# Designing a minibinder for a SatD family protein

The target is a SatD family protein from Pleomorphochaeta sp.

Target sequence: MNLNENLIAIIGDIVDSKKIPIDKRNLYQNKLKEVLSQINKRYEEEICSNFIITLGDEFQGVIKNSINLFSIIEKIEMAMDPIQLRFGIGVGPLLTQINREASIGADGPSYHRARKSIMILKNDKENIQNIYIETGNRLFNDELNAHLYWVCRTFNTWSKLQRKVVKYKIDNVDITQKEIASDLSIDQSLVSRTLKASLYLNYTSSKKAICTLIEKIRGNKCWIR

Starting binder sequence: METISEVYQEMLDYLKKKGLSPEEIHAVMVKIAKTVVDIIVTNDDITEDEVVEILLKILKELK

Backbone model:
């Protein structure tokens, strides 16, 4: 007897890819290939289907749970900076056998929901929220995406210094402000003020709440199909 | 009809009208959303209408 686990499908793409100068498109495509390869290796035990570029600037992959969802997204976003990305997320089962090396041809509610999410983001002209989740249940969609709005707004409005400082914390949760200050050659008081202004604690708390709700939803087959 | 998103928008509009800074609004909205998640994850039987009712009570207390 096989259990149909609710998995997490992720479809991402480059915002306004046609506006990228032709002489830089190979550079960004190679960066994307490299970071996806690093993600597939680093999170091997949690990936059900490797992240691959599917067509042009679109990529996709499948993971078992939400524990590393934001770590994966953050690594891709920071590697591709300053290129803006969208991530459509779908929670649900897969209907086809997963080929770890090639996710193309996979089918099921998680992929359809991820596709719906990316299309919702493409139709949103505000471009503040660049991550959207579809679970097949309106209550959970509304609550998850209410939180995601603030997560995305926080990340997408960081200054260059805020991004650098927060990246240290994302890469190493135990790093001290003194160590960050030393590596950046700035005063520790500036690191402290930069972290506070970045709303890093609210950002972290929101990510944890989102992941907690996703895991509750995934574990209850009556809530989603 | 009242949805979760509509009540959150109503809260946002109210806090803007009261003159809170963007940073203050952000903190309040995240705290409210986190509280609602905690309720949902600890209550297997909760319905959408019950979540909306909780949000409306929170909105009333803000005022």
């Amino acid at each position: 007897m096989n259990l149909n686990e609710n998995l997490i499908a992720i479809i991402g793409d480059i915002v306004d890819s046609k506006k990228i100068p032709i002489d830089k498109r190979n550079l960004y495509q190679n960066k994307l290939k490299e970071v996806l390869s690093q993600i597939n290796k680093r999170y091997e035990e949690e990936i059900c289907s490797n992240f691959i570029i599917t067509l042009g600037d679109e990529f996709q992959g499948v993971i078992k749970n939400s524990i590393n969802l934001f770590s994966i997204i953050e690594k891709i976003e920071m590697a591709m900076d300053p290129i803006q990305l969208r991530f459509g997320i779908g929670v649900g089962p897969l209907l086809t056998q997963i080929n770890r090396e090639a996710s193309i041809g996979a089918d099921g509610p998680s992929y359809h929901r991820a596709r719906k999410s990316i299309m919702i983001l493409k139709n949103d002209k505000e471009n503040i929220q660049n991550i959207y989740i579809e679970t097949g249940n309106r209550l959970f969609n509304d609550e998850l995406n209410a939180h995601l709005y603030w997560v995305c707004r926080t990340f997408n409005t960081w200054s260059k210094l805020q991004r650098k400082v927060v990246k240290y914390k994302i890469d190493n949760v135990d790093i001290t402000q003194k160590e960050i200050a030393s590596d950046l050659s700035i005063d520790q008081s500036l690191v402290s003020r930069t972290l506070k202004a970045s709303l890093y604690l609210n950002y972290t708390s929101s990510k944890k709440a989102i992941c907690t709700l996703i895991e509750k939803i995934r574990g209850n087959k009556c809530w989603i199909r | 009809m009242e949805t979760i998103s509509e009540v959150y928008q109503e809260m946002l509009d109210y806090l803007k009208k009261k003159g809170l800074s963007p940073e203050e609004i952000h903190a309040v909205m995240v705290k409210i959303a986190k509280t609602v998640v905690d309720i949902i994850v600890t209550n297997d039987d909760i319905t959408e209408d019950e979540v909306v009712e909780i949000l409306l009570k929170i909105l009333k207390e803000l005022k």

Every structure here is computed, and whether a mutation strengthens, weakens or preserves binding is predicted rather than measured.

## Helix 2 and the loop after it

The binder's D44, in the loop after helix 2, forms a salt bridge with the target's K216. Would the binder bind better or worse after D44E?

Prediction: Worse, apparently. The candidate cannot be placed reliably on the target, so its contacts are unknown. Glutamate keeps the negative charge, which suggests that its extra length is the difficulty. The starting design stays.

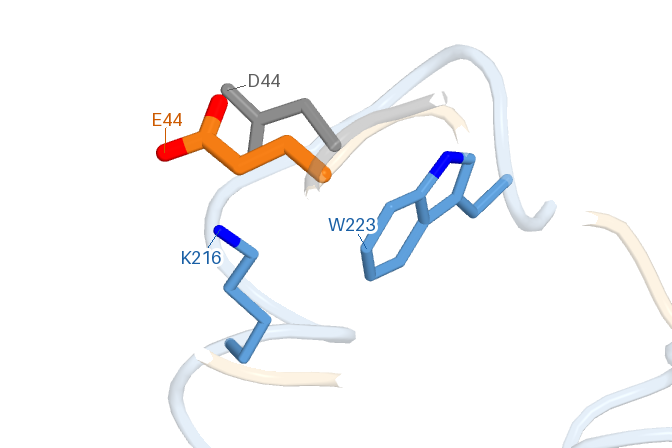
D44E, laid onto the starting design's pose, near target K216 and W223, with the old side chain gray, the new one orange and target residues blue. The close-ups each come from a single predicted structure, whose polar contacts are dashed; the text goes by what most predictions agree on, which may be fewer bonds.

I40, late in the binder's helix 2, rests against the target's E143. How does I40L alter the way the binder recognises the target?

Prediction: Recognition improves. Leucine keeps E143 and also reaches the target's L139, F140 and L213. It is the same size as isoleucine but branches farther from the backbone, which probably puts its methyl groups into this hydrophobic patch. The candidate becomes the best design so far.

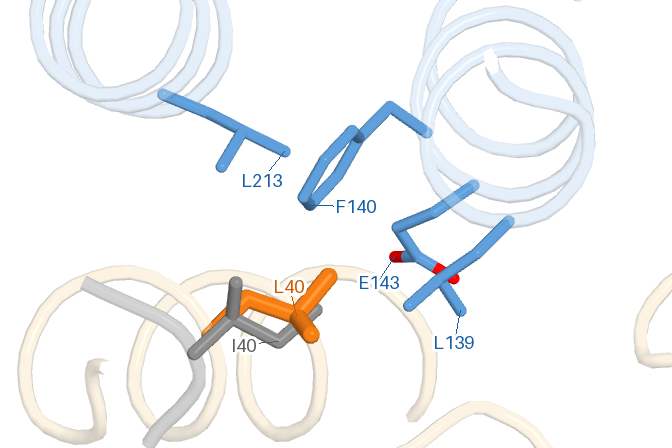
I40L with target L139, F140, E143 and L213.

One turn earlier, the binder's V37 touches the target's E143, A209 and L213. Could you say whether V37I is a favourable change for binding?

Prediction: Yes, favourable. Isoleucine retains those neighbours and adds the target's H147 and I210. Its extra carbon seems to fill spare room while preserving valine's branch next to the backbone. V37I joins I40L in the best design so far.

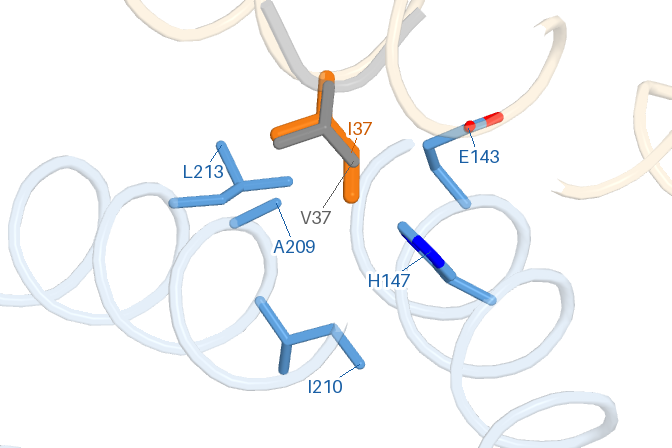
V37I with target E143, H147, A209, I210 and L213.

The binder's V30, in helix 2, lies against the target's W150. Weaker or stronger: the binder with V30N?

Prediction: Weaker. Asparagine only grazes the target's H147, W150, N202 and S206, although the backbone of binder L40 gains a hydrogen bond to target K216. A polar amide is probably a poor substitute for valine's hydrocarbon against the tryptophan ring. V30 is kept.

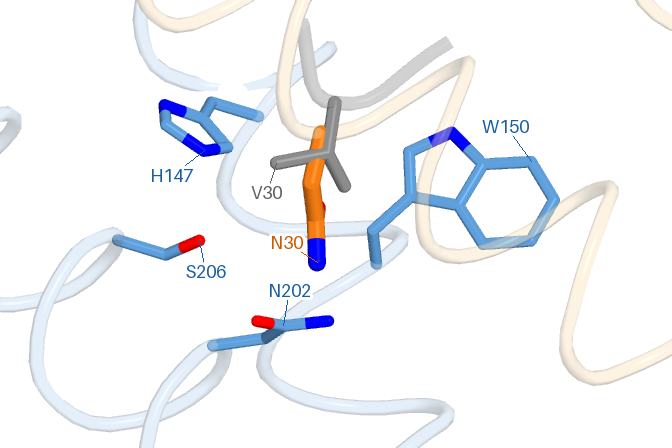
V30N with target H147, W150, N202 and S206.

The binder's H26, early in helix 2, contacts the target's W150 and L199. What consequence does H26F have for binding?

Prediction: Binding becomes much weaker. Phenylalanine keeps both neighbours and adds the target's T154 and N202, while binder E23 meets target L199. However, binder V30 loses W150, and binder I37 loses target I210. The larger, nonpolar ring may disturb how the rest of the helix sits. H26 remains.

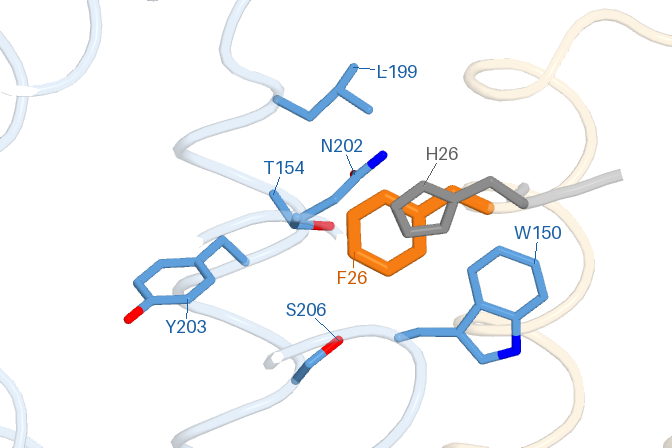
H26F with target W150, T154, L199 and N202.

## The flanking helices

In helix 3, the binder's E48 forms a salt bridge with the target's R138 but also lies near the like charge of target D142. Would the binder bind better or worse after E48W?

Prediction: Worse, it seems. Tryptophan leans on the target's R138 and L139. Elsewhere, binder L40 gains the backbone hydrogen bond to target K216, and binder I37 loses target I210. The salt bridge is probably worth more than the new packing and the relief from repulsion. The mutation is dropped.

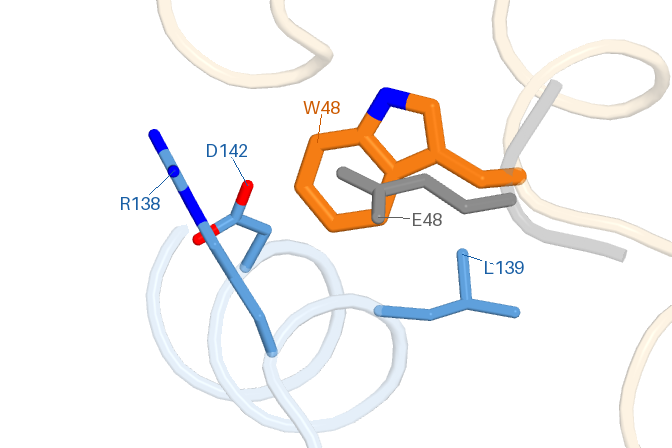
E48W with target R138, L139 and D142.

In the best design so far, S5 in helix 1 only brushes the target's D142. How does S5A alter recognition of the target?

Prediction: Recognition is essentially unchanged. Alanine makes the same faint contact, so the serine hydroxyl appears to contribute little. With no gain, S5 stays.

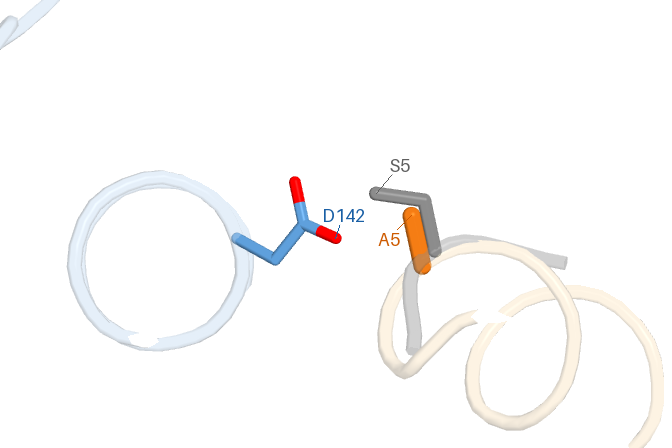
S5A with target D142.

## The middle of helix 2

The binder's I37 sits among the target's E143, H147, A209, I210 and L213. Is I37M a favourable change for binding?

Prediction: No, highly unfavourable. Methionine loses A209 but keeps the other neighbours. Binder L40 loses target F140, though its backbone gains the hydrogen bond to target K216. A long, flexible, unbranched chain probably fits this site less snugly and unsettles the neighbouring turn. I37 is retained.

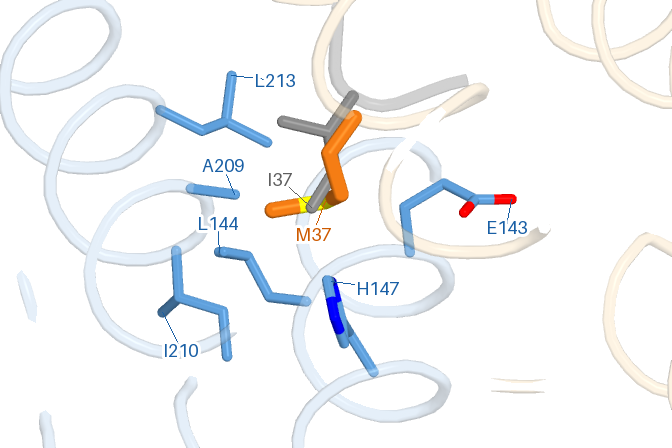
I37M with target E143, H147, A209, I210 and L213.

The binder's A33 sets its methyl group against the target's H147. Weaker or stronger: the binder with A33K?

Prediction: Much weaker. No dependable arrangement of the complex emerges, so there are no new contacts to read. Alanine lies in the middle of the binding face, where a long, charged lysine plausibly has no room. A33 stays.

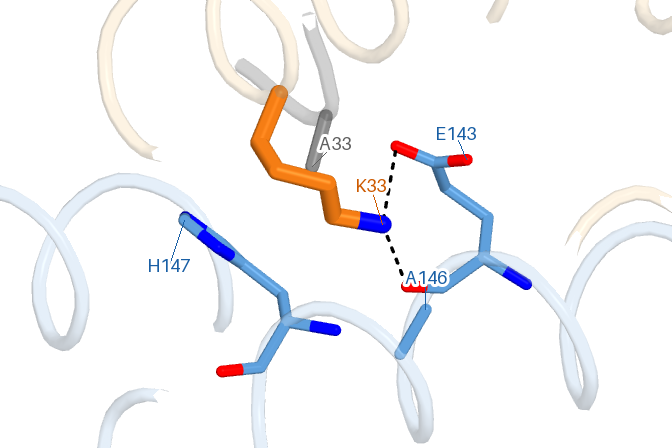
A33K with target E143, A146 and H147.

What consequence does I37L have for binding, given that the binder's I37 contacts the target's E143, H147, A209, I210 and L213?

Prediction: Binding becomes far weaker. Leucine loses L213, and binder L40 loses target L139 and F140. New contacts from binder K34 to target A209, binder E48 to target L139 and the L40 backbone to target K216 do not compensate. Valine and isoleucine both branch next to the backbone, whereas leucine and methionine do not, so the site seems to select for that shape. The mutation is not kept.

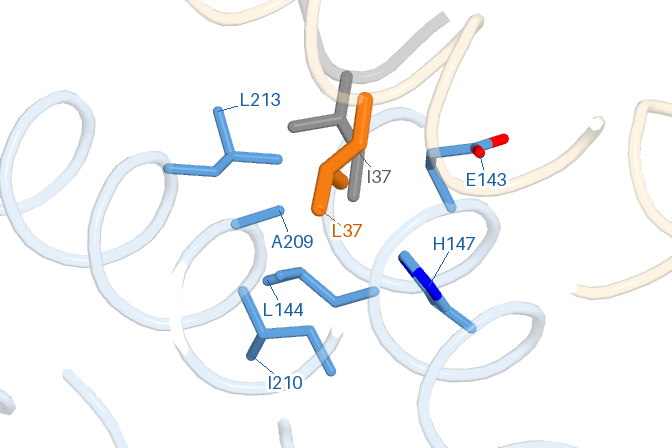
I37L with target E143, H147, A209, I210 and L213.

The binder's V36 rests against the target's E143. Would the binder bind better or worse after V36R?

Prediction: Far worse, apparently. The candidate's position on the target is too uncertain to describe. Arginine could in principle pair with E143, but several binder side chains already surround that glutamate, and its bulk may not fit among them. V36 remains.

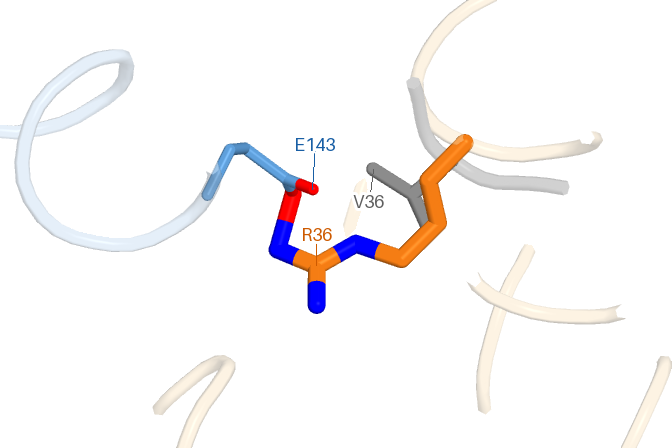
V36R with target E143.

## Helix 1 and the loop before helix 3

The binder's Y8, in helix 1, hydrogen-bonds to the target's E143 and lies against both E143 and A146. How does Y8L alter recognition of the target?

Prediction: Recognition worsens greatly. Leucine merely skims A146 and no longer meets E143, while binder E48 picks up target L139. Losing both the ring's reach and its hydroxyl is the likely cost. Y8 is kept.

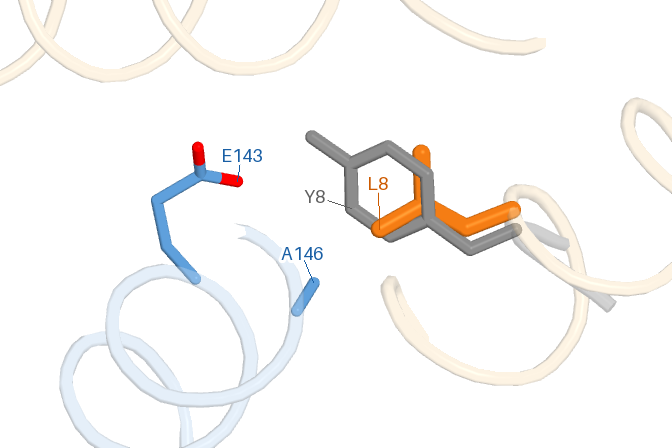
Y8L with target E143 and A146.

With L40 and I37 in place, the binder's D44 forms its salt bridge with target K216 and also touches target W223. Could you say whether D44E is favourable in this setting?

Prediction: No, strongly unfavourable. Glutamate still touches W223, but the salt bridge is gone. In line with the earlier attempt, the shorter aspartate seems to hold the charge at a better distance for K216. D44 stays.

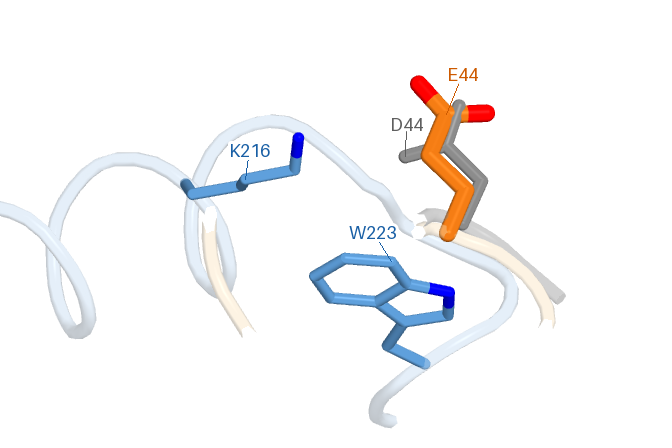
D44E with target K216 and W223.

The binder's Y8 offers a hydroxyl to the target's E143 and a ring to E143 and A146. Weaker or stronger: the binder with Y8K?

Prediction: Much weaker. Lysine touches E143 and forms a salt bridge with it, but the binder shifts. Its E23 and H26 meet target N202, and H26 hydrogen-bonds to target S206. Meanwhile its I4 loses target D142, and its L12 and M29 lose target W150. Since neither leucine nor lysine substitutes, the rigid ring and its hydroxyl probably help seat helix 1. The mutation is set aside.

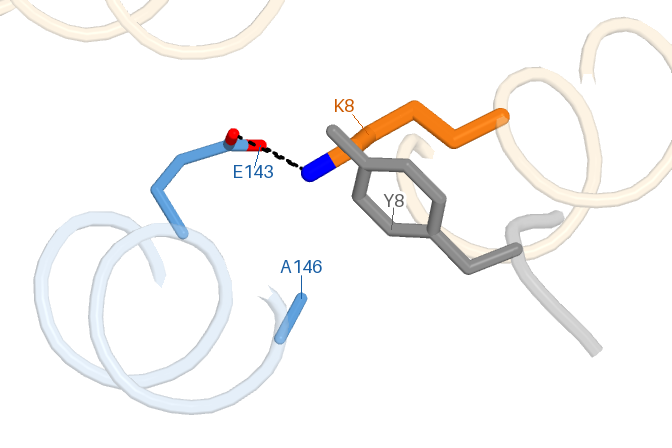
Y8K with target E143 and A146.

## The first half of helix 2

P22, at the start of the binder's helix 2, has no lasting contact with the target. What consequence does P22E have for binding?

Prediction: Binding becomes stronger. Glutamate forms a salt bridge with the target's R153. Binder V30 also gains target H147, while binder I37 loses target I210. The likely benefit is a new charge pair at the rim, where no direct contact has to be given up for it. P22E joins I40L and V37I in the best design so far.

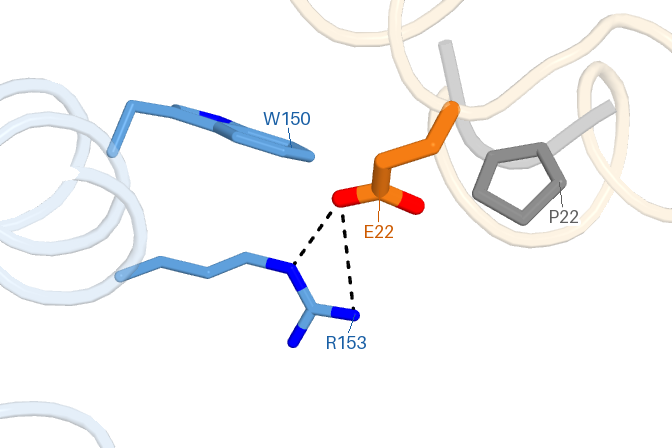
P22E with target W150 and R153.

The binder's M29 lies against the target's W150. Would the binder bind better or worse after M29V?

Prediction: Far worse, it appears. Valine still touches W150, but binder V30 no longer does, and binder V41 gains contact with target K216. The shorter side chain may cover the ring less well, and valine is less at home in a helix, though the contacts alone do not explain so large a drop. M29 remains.

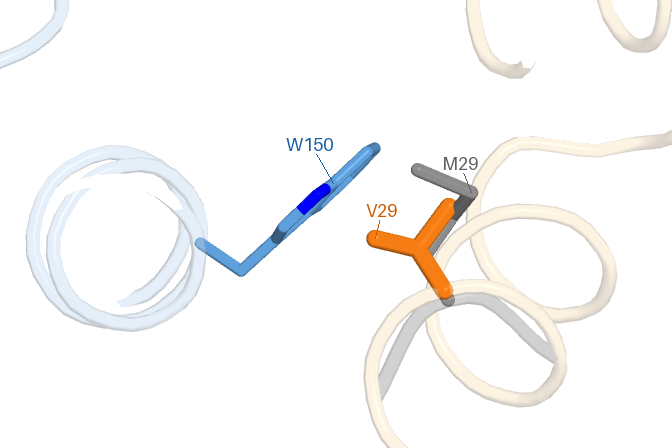
M29V with target W150.

The binder's V30 now touches both H147 and W150 of the target. How does V30N alter recognition in this design?

Prediction: Recognition worsens sharply. Asparagine hydrogen-bonds to the target's S206 but gives up the packing against both rings. Both attempts at this mutation suggest that nonpolar contact matters more here than a polar partner. V30 is retained.

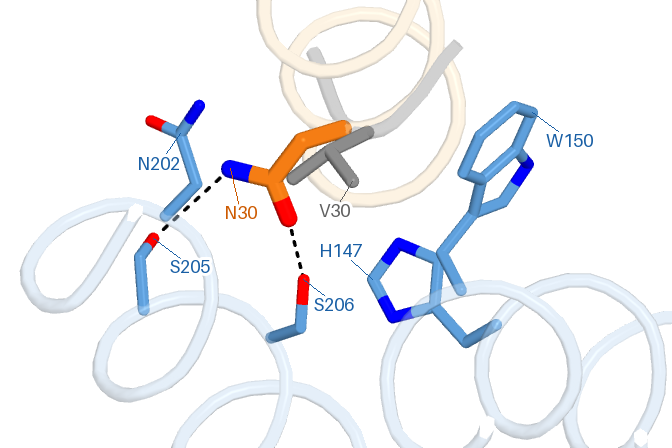
V30N with target H147, W150 and S206.

The binder's H26 still contacts the target's W150 and L199. Is H26L a favourable change for binding?

Prediction: No, unfavourable. Leucine keeps W150 but trades L199 for the target's R153 and T154. Binder I4 loses target L139, and binder V30 loses target H147. Binder K34 gains target A209 but loses a hydrogen bond to target S205, and the L40 backbone gains one to target K216. As with phenylalanine, contacts change well beyond the site, so histidine's compact, polar ring may seat the helix best. H26 stays.

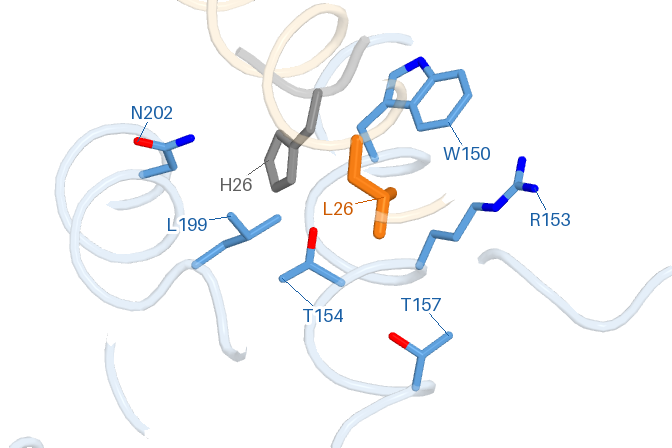
H26L with target W150, R153, T154 and L199.

## The whole interface

The best design overall carries P22E, V37I and I40L. It has a confidently modelled interface and is predicted to bind far better than the starting design.

Final binder sequence: METISEVYQEMLDYLKKKGLSEEEIHAVMVKIAKTVIDILVTNDDITEDEVVEILLKILKELK

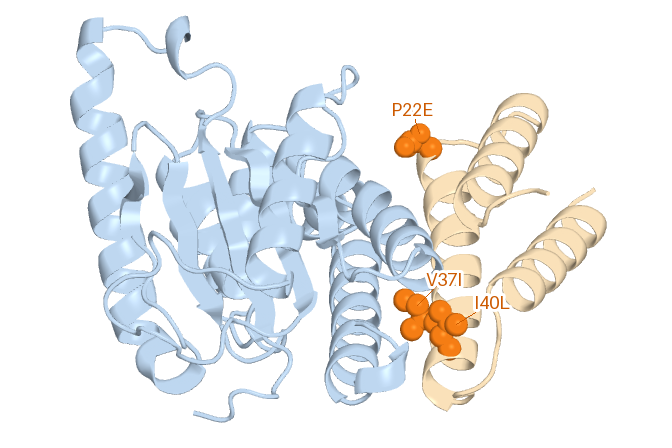
The final complex, with the target pale blue, the binder pale orange and the side chains that differ from the start as orange spheres.

What does this target want from a binder? The predictions favor a closely fitted, largely nonpolar face on helix 2. Binder position 40 suits leucine, which reaches the target's L139, F140 and L213. Position 37, beside target A209 and L213, suits a branch next to the backbone, with isoleucine ahead of valine. Binder H26, M29 and V30 gather around target W150, while the small A33 and V36 meet target H147 and E143, respectively. From helix 1, Y8 supplies a ring and a hydrogen bond to target E143, whereas position 5 accepts serine or alanine.

Around this core, the predictions favor acidic side chains facing the target's basic ones: binder E22 with R153, the short D44 with K216, and E48 with R138.

They disfavor long, positively charged residues at binder positions 8, 33 and 36, and leucine or methionine at 37. They also count against leucine at 8, phenylalanine or leucine at 26, valine at 29, asparagine at 30, glutamate at 44 and tryptophan at 48. A new hydrogen bond or salt bridge is not expected to help when it costs the packing that seats the helices.